Student: The target is an HTH cro/C1-type domain-containing protein: MEKLKNVHPGEILLEEFLRPMNISQNGLARAIGVSPRRINEIVLGKRAITADTALRLAKALGTSVQFWMGLQDEYDLREAQGIIASQLDSIQRLAA

The starting nanobody, numbered sequentially like the target, is: EVQLVESGGGVVQPGGSLRLSCAASGFSISNSLMYWYRQAAGIERELIASITFAGKTRYVDSVKGRFTISRDNSENTMYLQMNSLRAEDTGLYYCASLSIYNTSYTRGNPGYWGQGTLVTVSS

The predicted pose of the binder on its target:
Amino acid sequence: MEKLKNVHPGEILLEEFLRPMNISQNGLARAIGVSPRRINEIVLGKRAITADTALRLAKALGTSVQFWMGLQDEYDLREAQGIIASQLDSIQRLAA
Amino acid sequence: EVQLVESGGGVVQPGGSLRLSCAASGFSISNSLMYWYRQAAGIERELIASITFAGKTRYVDSVKGRFTISRDNSENTMYLQMNSLRAEDTGLYYCASLSIYNTSYTRGNPGYWGQGTLVTVSS
Repeated sequence: MEKLKNVHPGEILLEEFLRPMNISQNGLARAIGVSPRRINEIVLGKRAITADTALRLAKALGTSVQFWMGLQDEYDLREAQGIIASQLDSIQRLAA
Repeated sequence: EVQLVESGGGVVQPGGSLRLSCAASGFSISNSLMYWYRQAAGIERELIASITFAGKTRYVDSVKGRFTISRDNSENTMYLQMNSLRAEDTGLYYCASLSIYNTSYTRGNPGYWGQGTLVTVSS
């Protein structure tokens, strides 16, 4: 089964917001009151966007909170599907 | 109020071409991630191409080099140019969008979906 590369929301943050807006990772971290390490790890795909971070990003970047949370949920779902695909095949729908 | 309407599907011979359109109303695609999915009979709907609001495109390997996703923000419309069509490209093609202003949570899905347009590749 063919799979599209799973896109971490950190890639969207970097490529669609920070770069076009000419905002550095350190600048974003300062603006939203988090460590530069948190921003760097998110951009590198090593750290999830939590609700705390999503609220801060939404405020600073003019998005909804649900935009970030939805991207993270989609990423997590696709990662899990890739890991447990065969186990899912053995699960039956429960009766009423 | 929000609506995505696909068009351009049809019957075509192998090796042929089709251009699908996804016209949006009730929101601007300029602030949206846009997607094409396809669903063959008996198979789960699969993401095949995406385009960001900065114009970065992604494709599954089976369509790369044959399909081109694009967007026209002034027409509020996304396109999928499909060339060198094969029998395995047959299916129902859906567009989908995720706006930066979306306030609805939908696990496993973008925000809004069209109803689909059928593409049949047969000799």

Tutor: All structures here are predicted, and the binding outcomes are computed from them, not measured.

Student: What is the net effect of changing the binder's S to W at position 99 and Y to S at position 101?

Tutor: A large net loss in predicted binding. In the starting CDR3 loop, S99 only grazes target F67, and Y101 grazes target G62 and S64. The variant cannot be placed reliably on the target, so neither substitution can be singled out. The starting design remains the running best.

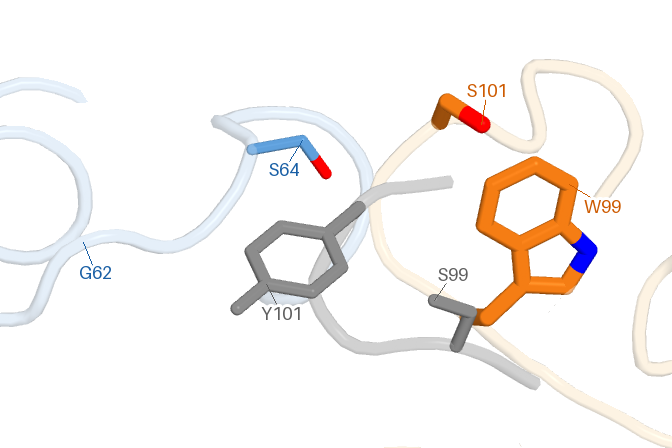
S to W at position 99 and Y to S at position 101 are overlaid on the earlier pose, with old side chains gray, new ones orange, and target G62 and S64 blue. Throughout, dashed lines are the polar contacts of just the one model drawn; only those that persist from model to model count as bonds in the text.

Student: How do T to Y at position 52 and R to K at position 107 affect affinity?

Tutor: They have no discernible effect on predicted affinity. In CDR2, T52 packs against target E16 and hydrogen-bonds to it. Tyrosine loses that bond but adds packing against target I12, which may compensate. Binder R107 only brushes target D73, and lysine finds no lasting contact. Neither is kept.

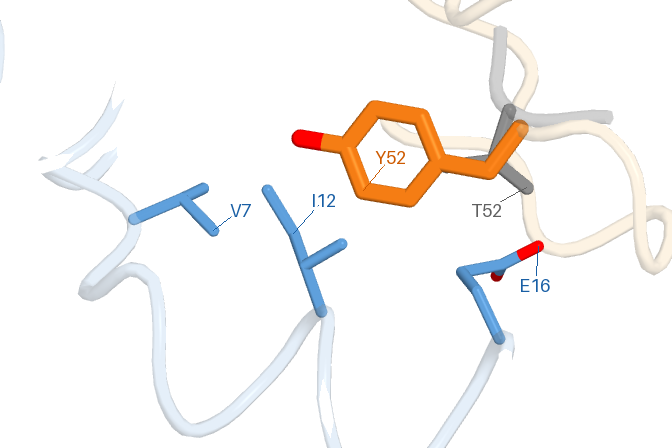
T to Y at position 52 is shown with target V7, I12 and E16.

Student: How would you characterise F to S at position 53 with L to F at position 98?

Tutor: Impaired binding is predicted, so both are dropped. Binder F53 rests against target E16 and F17, whereas serine hydrogen-bonds to the backbone of target S64 in an altered pose. Binder F98 retains leucine's packing with target F67 and L71 and adds I12. Losing the hydrophobic side chain at 53 is a plausible cause, though not an isolated one.

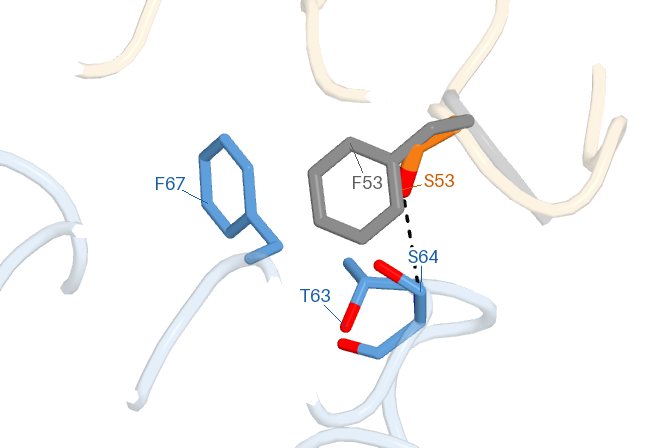
F to S at position 53 is shown near target T63, S64 and F67, with the old binder overlaid on the new pose.

Student: Would binding suffer with A to V at position 54 and R to P at position 107?

Tutor: No, it is predicted to improve. Binder V54 keeps alanine's backbone hydrogen bond to target E16, and its larger side chain packs against E16 and P20. Position 107 trades a light touch on target D73 for others on E74 and L77. Nearby, binder Y105 gains packing with target G70, and binder G108 a backbone hydrogen bond to target E74, perhaps because proline shapes the loop. Either substitution could be responsible, and both enter the running best.

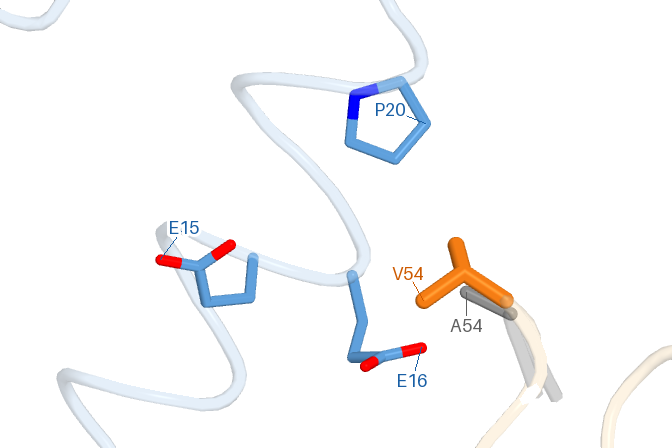
A to V at position 54 is shown with target E15, E16 and P20.

Student: Keep, cut or indifferent: Y to F at position 59 with Y to V at position 101?

Tutor: Cut; modelled binding worsens. Position 59 skims target L4 either way, while 101 still brushes target S64 but no longer G62. Elsewhere, target E2 loses its packing with binder V60 and its hydrogen bonds to the backbone of binder D61 and S62, suggesting an indirect cost in the framework.

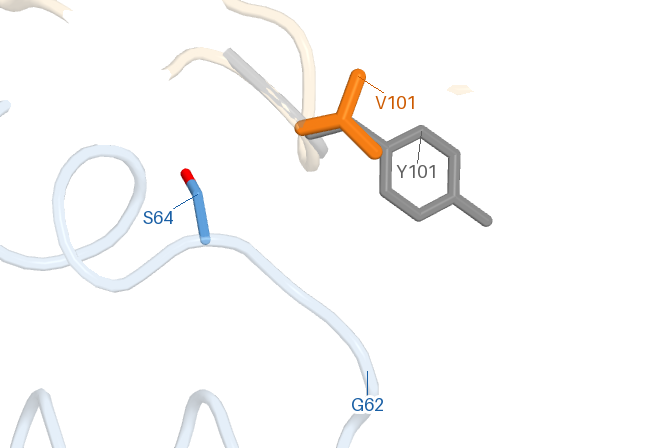
Y to V at position 101 is shown with target G62 and S64.

Student: What is the net effect of Y to M at position 59 and S to M at position 99?

Tutor: A predicted net loss, so neither stays. Before and after, these positions make only glancing contact with target L4 and F67, respectively. The contacts do not explain the decline.

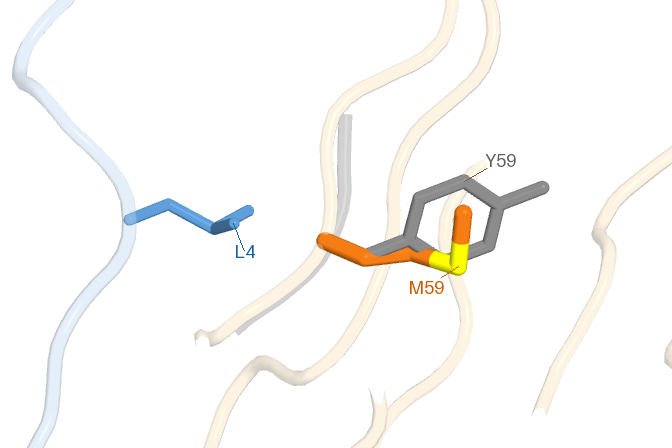
Y to M at position 59 is shown beside target L4.

Student: What happens to affinity with N to P at position 102 and T to P at position 103?

Tutor: Predicted affinity falls sharply, and both are discarded. Binder N102 has a backbone hydrogen bond to target S64, and binder T103 grazes target S64 and Q66. With the prolines, no dependable pose emerges. Proline lacks an amide hydrogen and restricts the backbone, so the pair may disrupt that bond or the loop's shape.

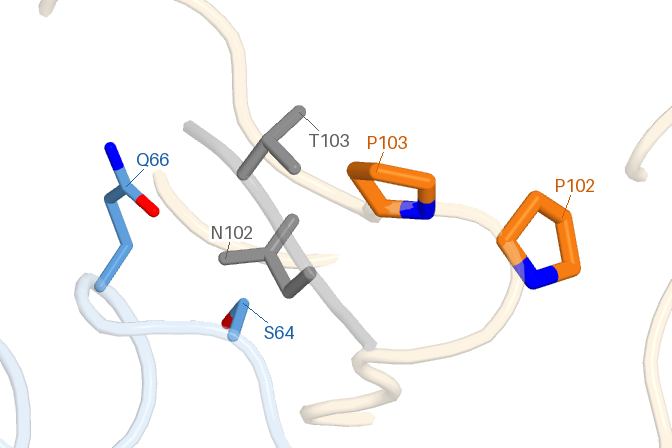
N to P at position 102 and T to P at position 103 are overlaid on the earlier pose beside target S64 and Q66.

Student: Characterise L to Y at position 98 with N to Q at position 102.

Tutor: Improved binding is predicted, making this the running best. Binder L98 packs against target F67; tyrosine packs against both F67 and L71 and hydrogen-bonds to the target backbone at Q66, F67 and L71. Binder Q102 preserves the backbone bond to target S64. The gain comes despite binder L33 leaving target F67 and binder R58 approaching the similarly charged target K5. Tyrosine's ring and hydroxyl seem to suit this helix, but glutamine may contribute too.

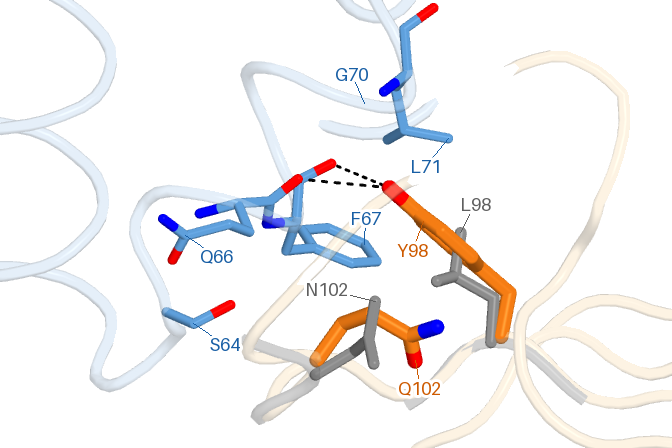
L to Y at position 98 and N to Q at position 102 are shown with target S64, Q66, F67, G70 and L71.

Student: Would binding suffer with T to Q at position 103?

Tutor: No, it is expected to hold steady. Threonine brushes target Q66, and glutamine adds only a faint touch on S64, apparently too little to matter. The running best keeps threonine.

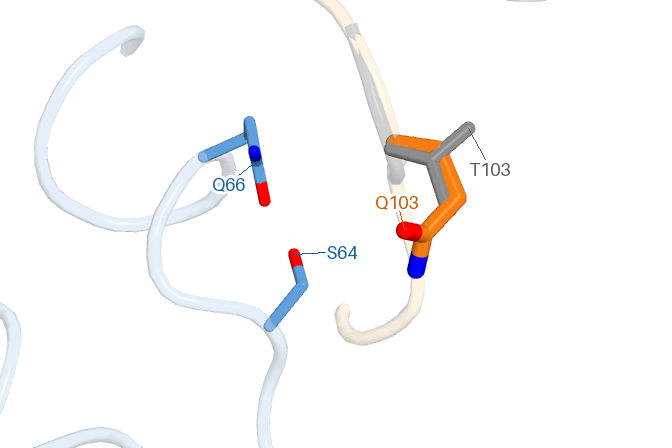
T to Q at position 103 is shown with target S64 and Q66.

Student: What is your call on S to F at position 99?

Tutor: Cut; predicted binding worsens. Phenylalanine, like serine, hardly reaches target F67, and binder R58 loses its packing with target V7. Together with the tryptophan and methionine designs, this suggests that bulk fits poorly here.

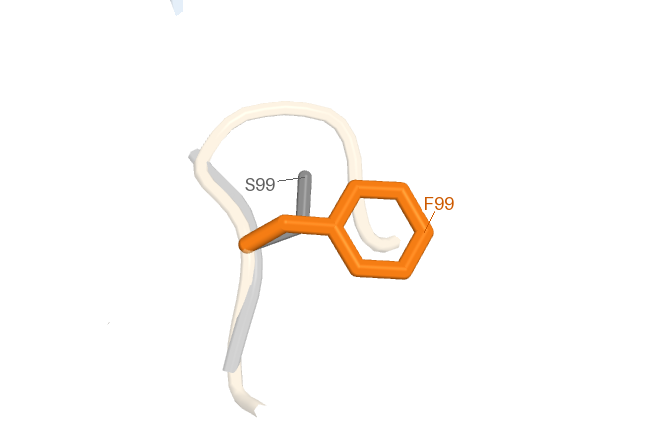
S to F at position 99 is shown with no target residue near enough to draw.

Student: What is the net effect of T to V at position 52 and Y to R at position 105?

Tutor: A large computed loss, so neither is kept. Valine packs against target E16 but lacks threonine's hydrogen bond. Binder Y105 lies along target G70, D73 and E74, hydrogen-bonding to E74; arginine instead packs against target Q66 and M69 and forms a salt bridge with D73. Since an earlier design tolerates losing the bond at 52, removing the ring at 105 is the likelier cause, though unproven.

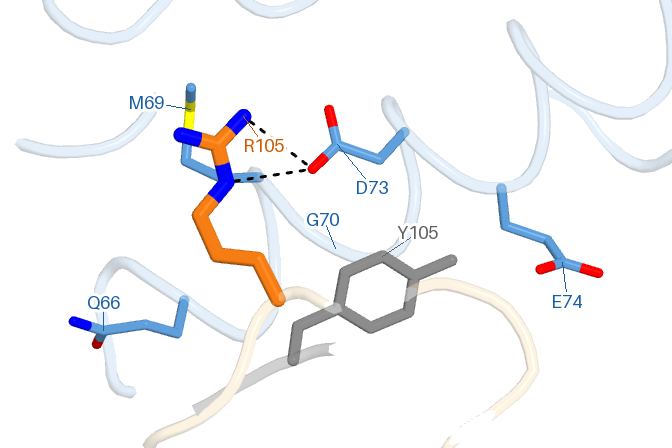
Y to R at position 105 is shown with target Q66, M69, G70, D73 and E74.

Student: How does F to Y at position 53 affect affinity?

Tutor: Modelled affinity decreases greatly, so phenylalanine stays. Binder F53 packs against target E16, F17 and F67, with a backbone hydrogen bond to E16. Tyrosine loses that bond and the F67 contact. Its hydroxyl may be too polar or too bulky beside these target rings.

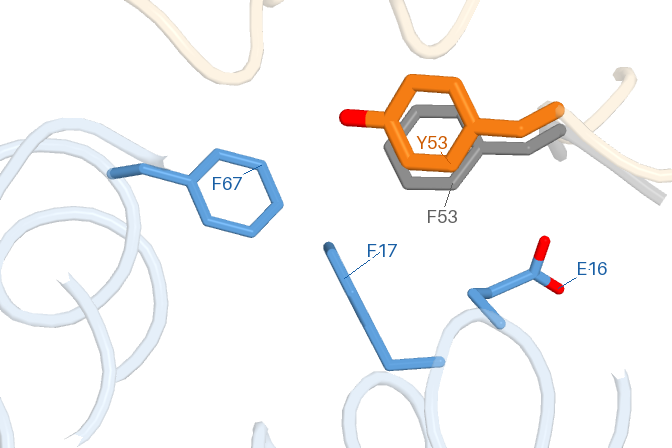
F to Y at position 53 is shown with target E16, F17 and F67.

Student: How would you describe the outcome of F to H at position 53?

Tutor: Severely impaired binding is predicted, and histidine is rejected. The design has no trustworthy pose from which to read contacts. A more polar ring is presumably a poor replacement against target F17 and F67.

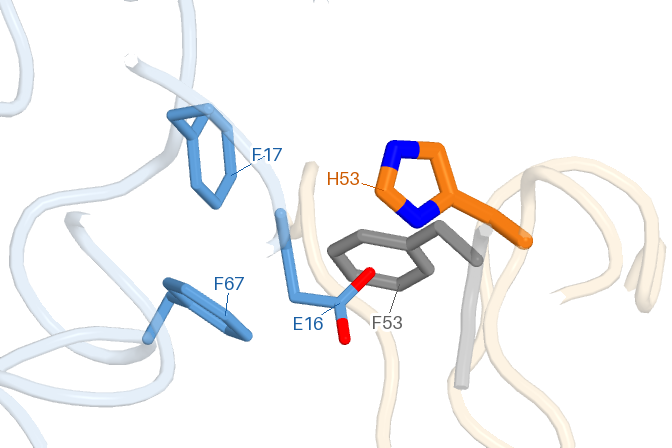
F to H at position 53 is shown with target E16, F17 and F67.

Student: Would binding suffer with F to M at position 53?

Tutor: No, predicted binding improves, and methionine joins the running best. It retains the backbone bond to target E16 and packing with E16 and F17, though not F67. The contacts alone do not explain the gain; a flexible, nonpolar side chain may simply fit more comfortably.

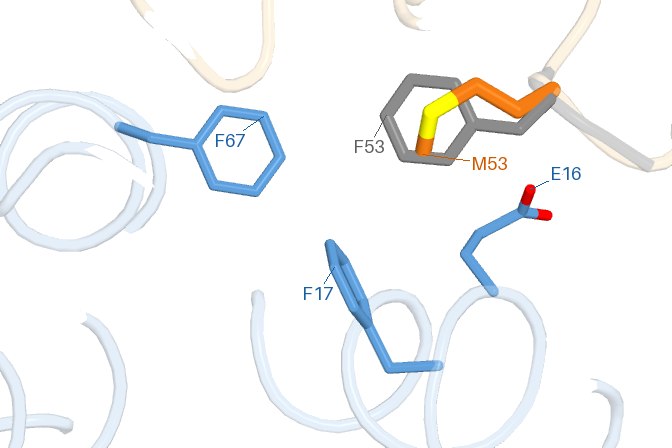
F to M at position 53 is shown with target E16, F17 and F67.

Student: Keep, cut or indifferent: Y to F at position 98 with S to Y at position 104?

Tutor: Indifferent; computed binding is flat, and neither is adopted. Phenylalanine keeps the packing with target F67 and L71 but loses the hydrogen bonds to the target backbone. Position 104 grazes target Q66 either way. Binder L33 regains target F67 and binder Y105 hydrogen-bonds to target D73, so the hydroxyl at 98 may be dispensable or its loss offset.

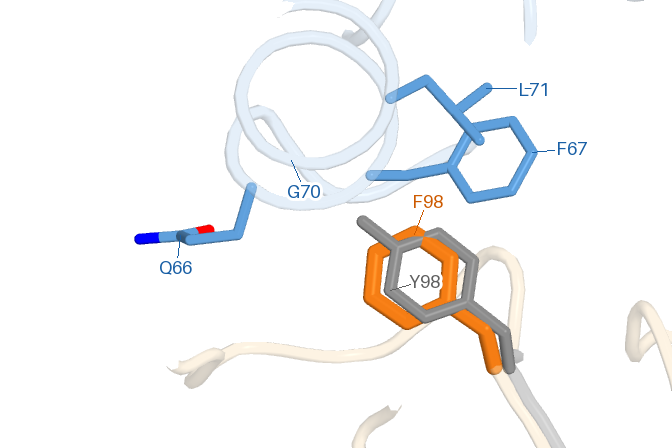
Y to F at position 98 is shown with target Q66, F67, G70 and L71.

Student: What is the net effect of S to T at position 28?

Tutor: No net effect is predicted, and serine stays. Neither residue at this CDR1 position makes a stable target contact, which probably explains the result.

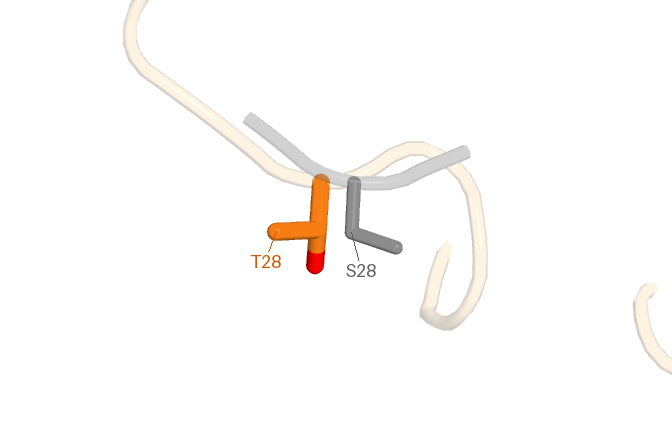
S to T at position 28 is shown with no target residue near enough to draw.

Student: Which design is best overall?

Tutor: The one carrying M53, V54, Y98, Q102 and P107, which has a confidently modelled interface and is predicted to bind far better than the start: EVQLVESGGGVVQPGGSLRLSCAASGFSISNSLMYWYRQAAGIERELIASITMVGKTRYVDSVKGRFTISRDNSENTMYLQMNSLRAEDTGLYYCASYSIYQTSYTPGNPGYWGQGTLVTVSS

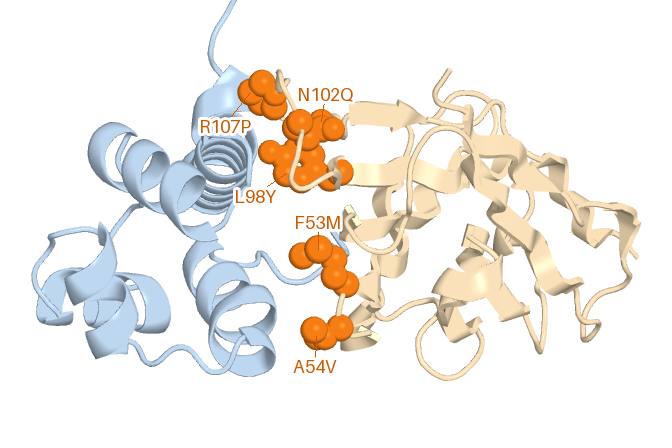
The whole final complex shows the target in pale blue, the binder in pale orange and the substituted side chains as orange spheres.

Student: What does this target want from a binder?

Tutor: In CDR2, the predictions favor nonpolar side chains against target E16, F17 and P20: methionine at 53, the only gain traced to a single substitution, and valine at 54, introduced alongside proline at 107 in CDR3. They also favor aromatic residues at binder 98 and 105 along the target helix from Q66 to E74.

Around these, the best design keeps binder I100 against target T63 and F67, backbone bonds from binder 100 and 102 to target S64, salt bridges from binder K56 and R58 to target E11, and framework contacts with target E2 and L4.

The predictions disfavor polar side chains at binder 53 and bulk at 99. On the weaker evidence of paired substitutions, they also argue against prolines at 102 and 103, arginine at 105, and replacing the tyrosines at 59 and 101.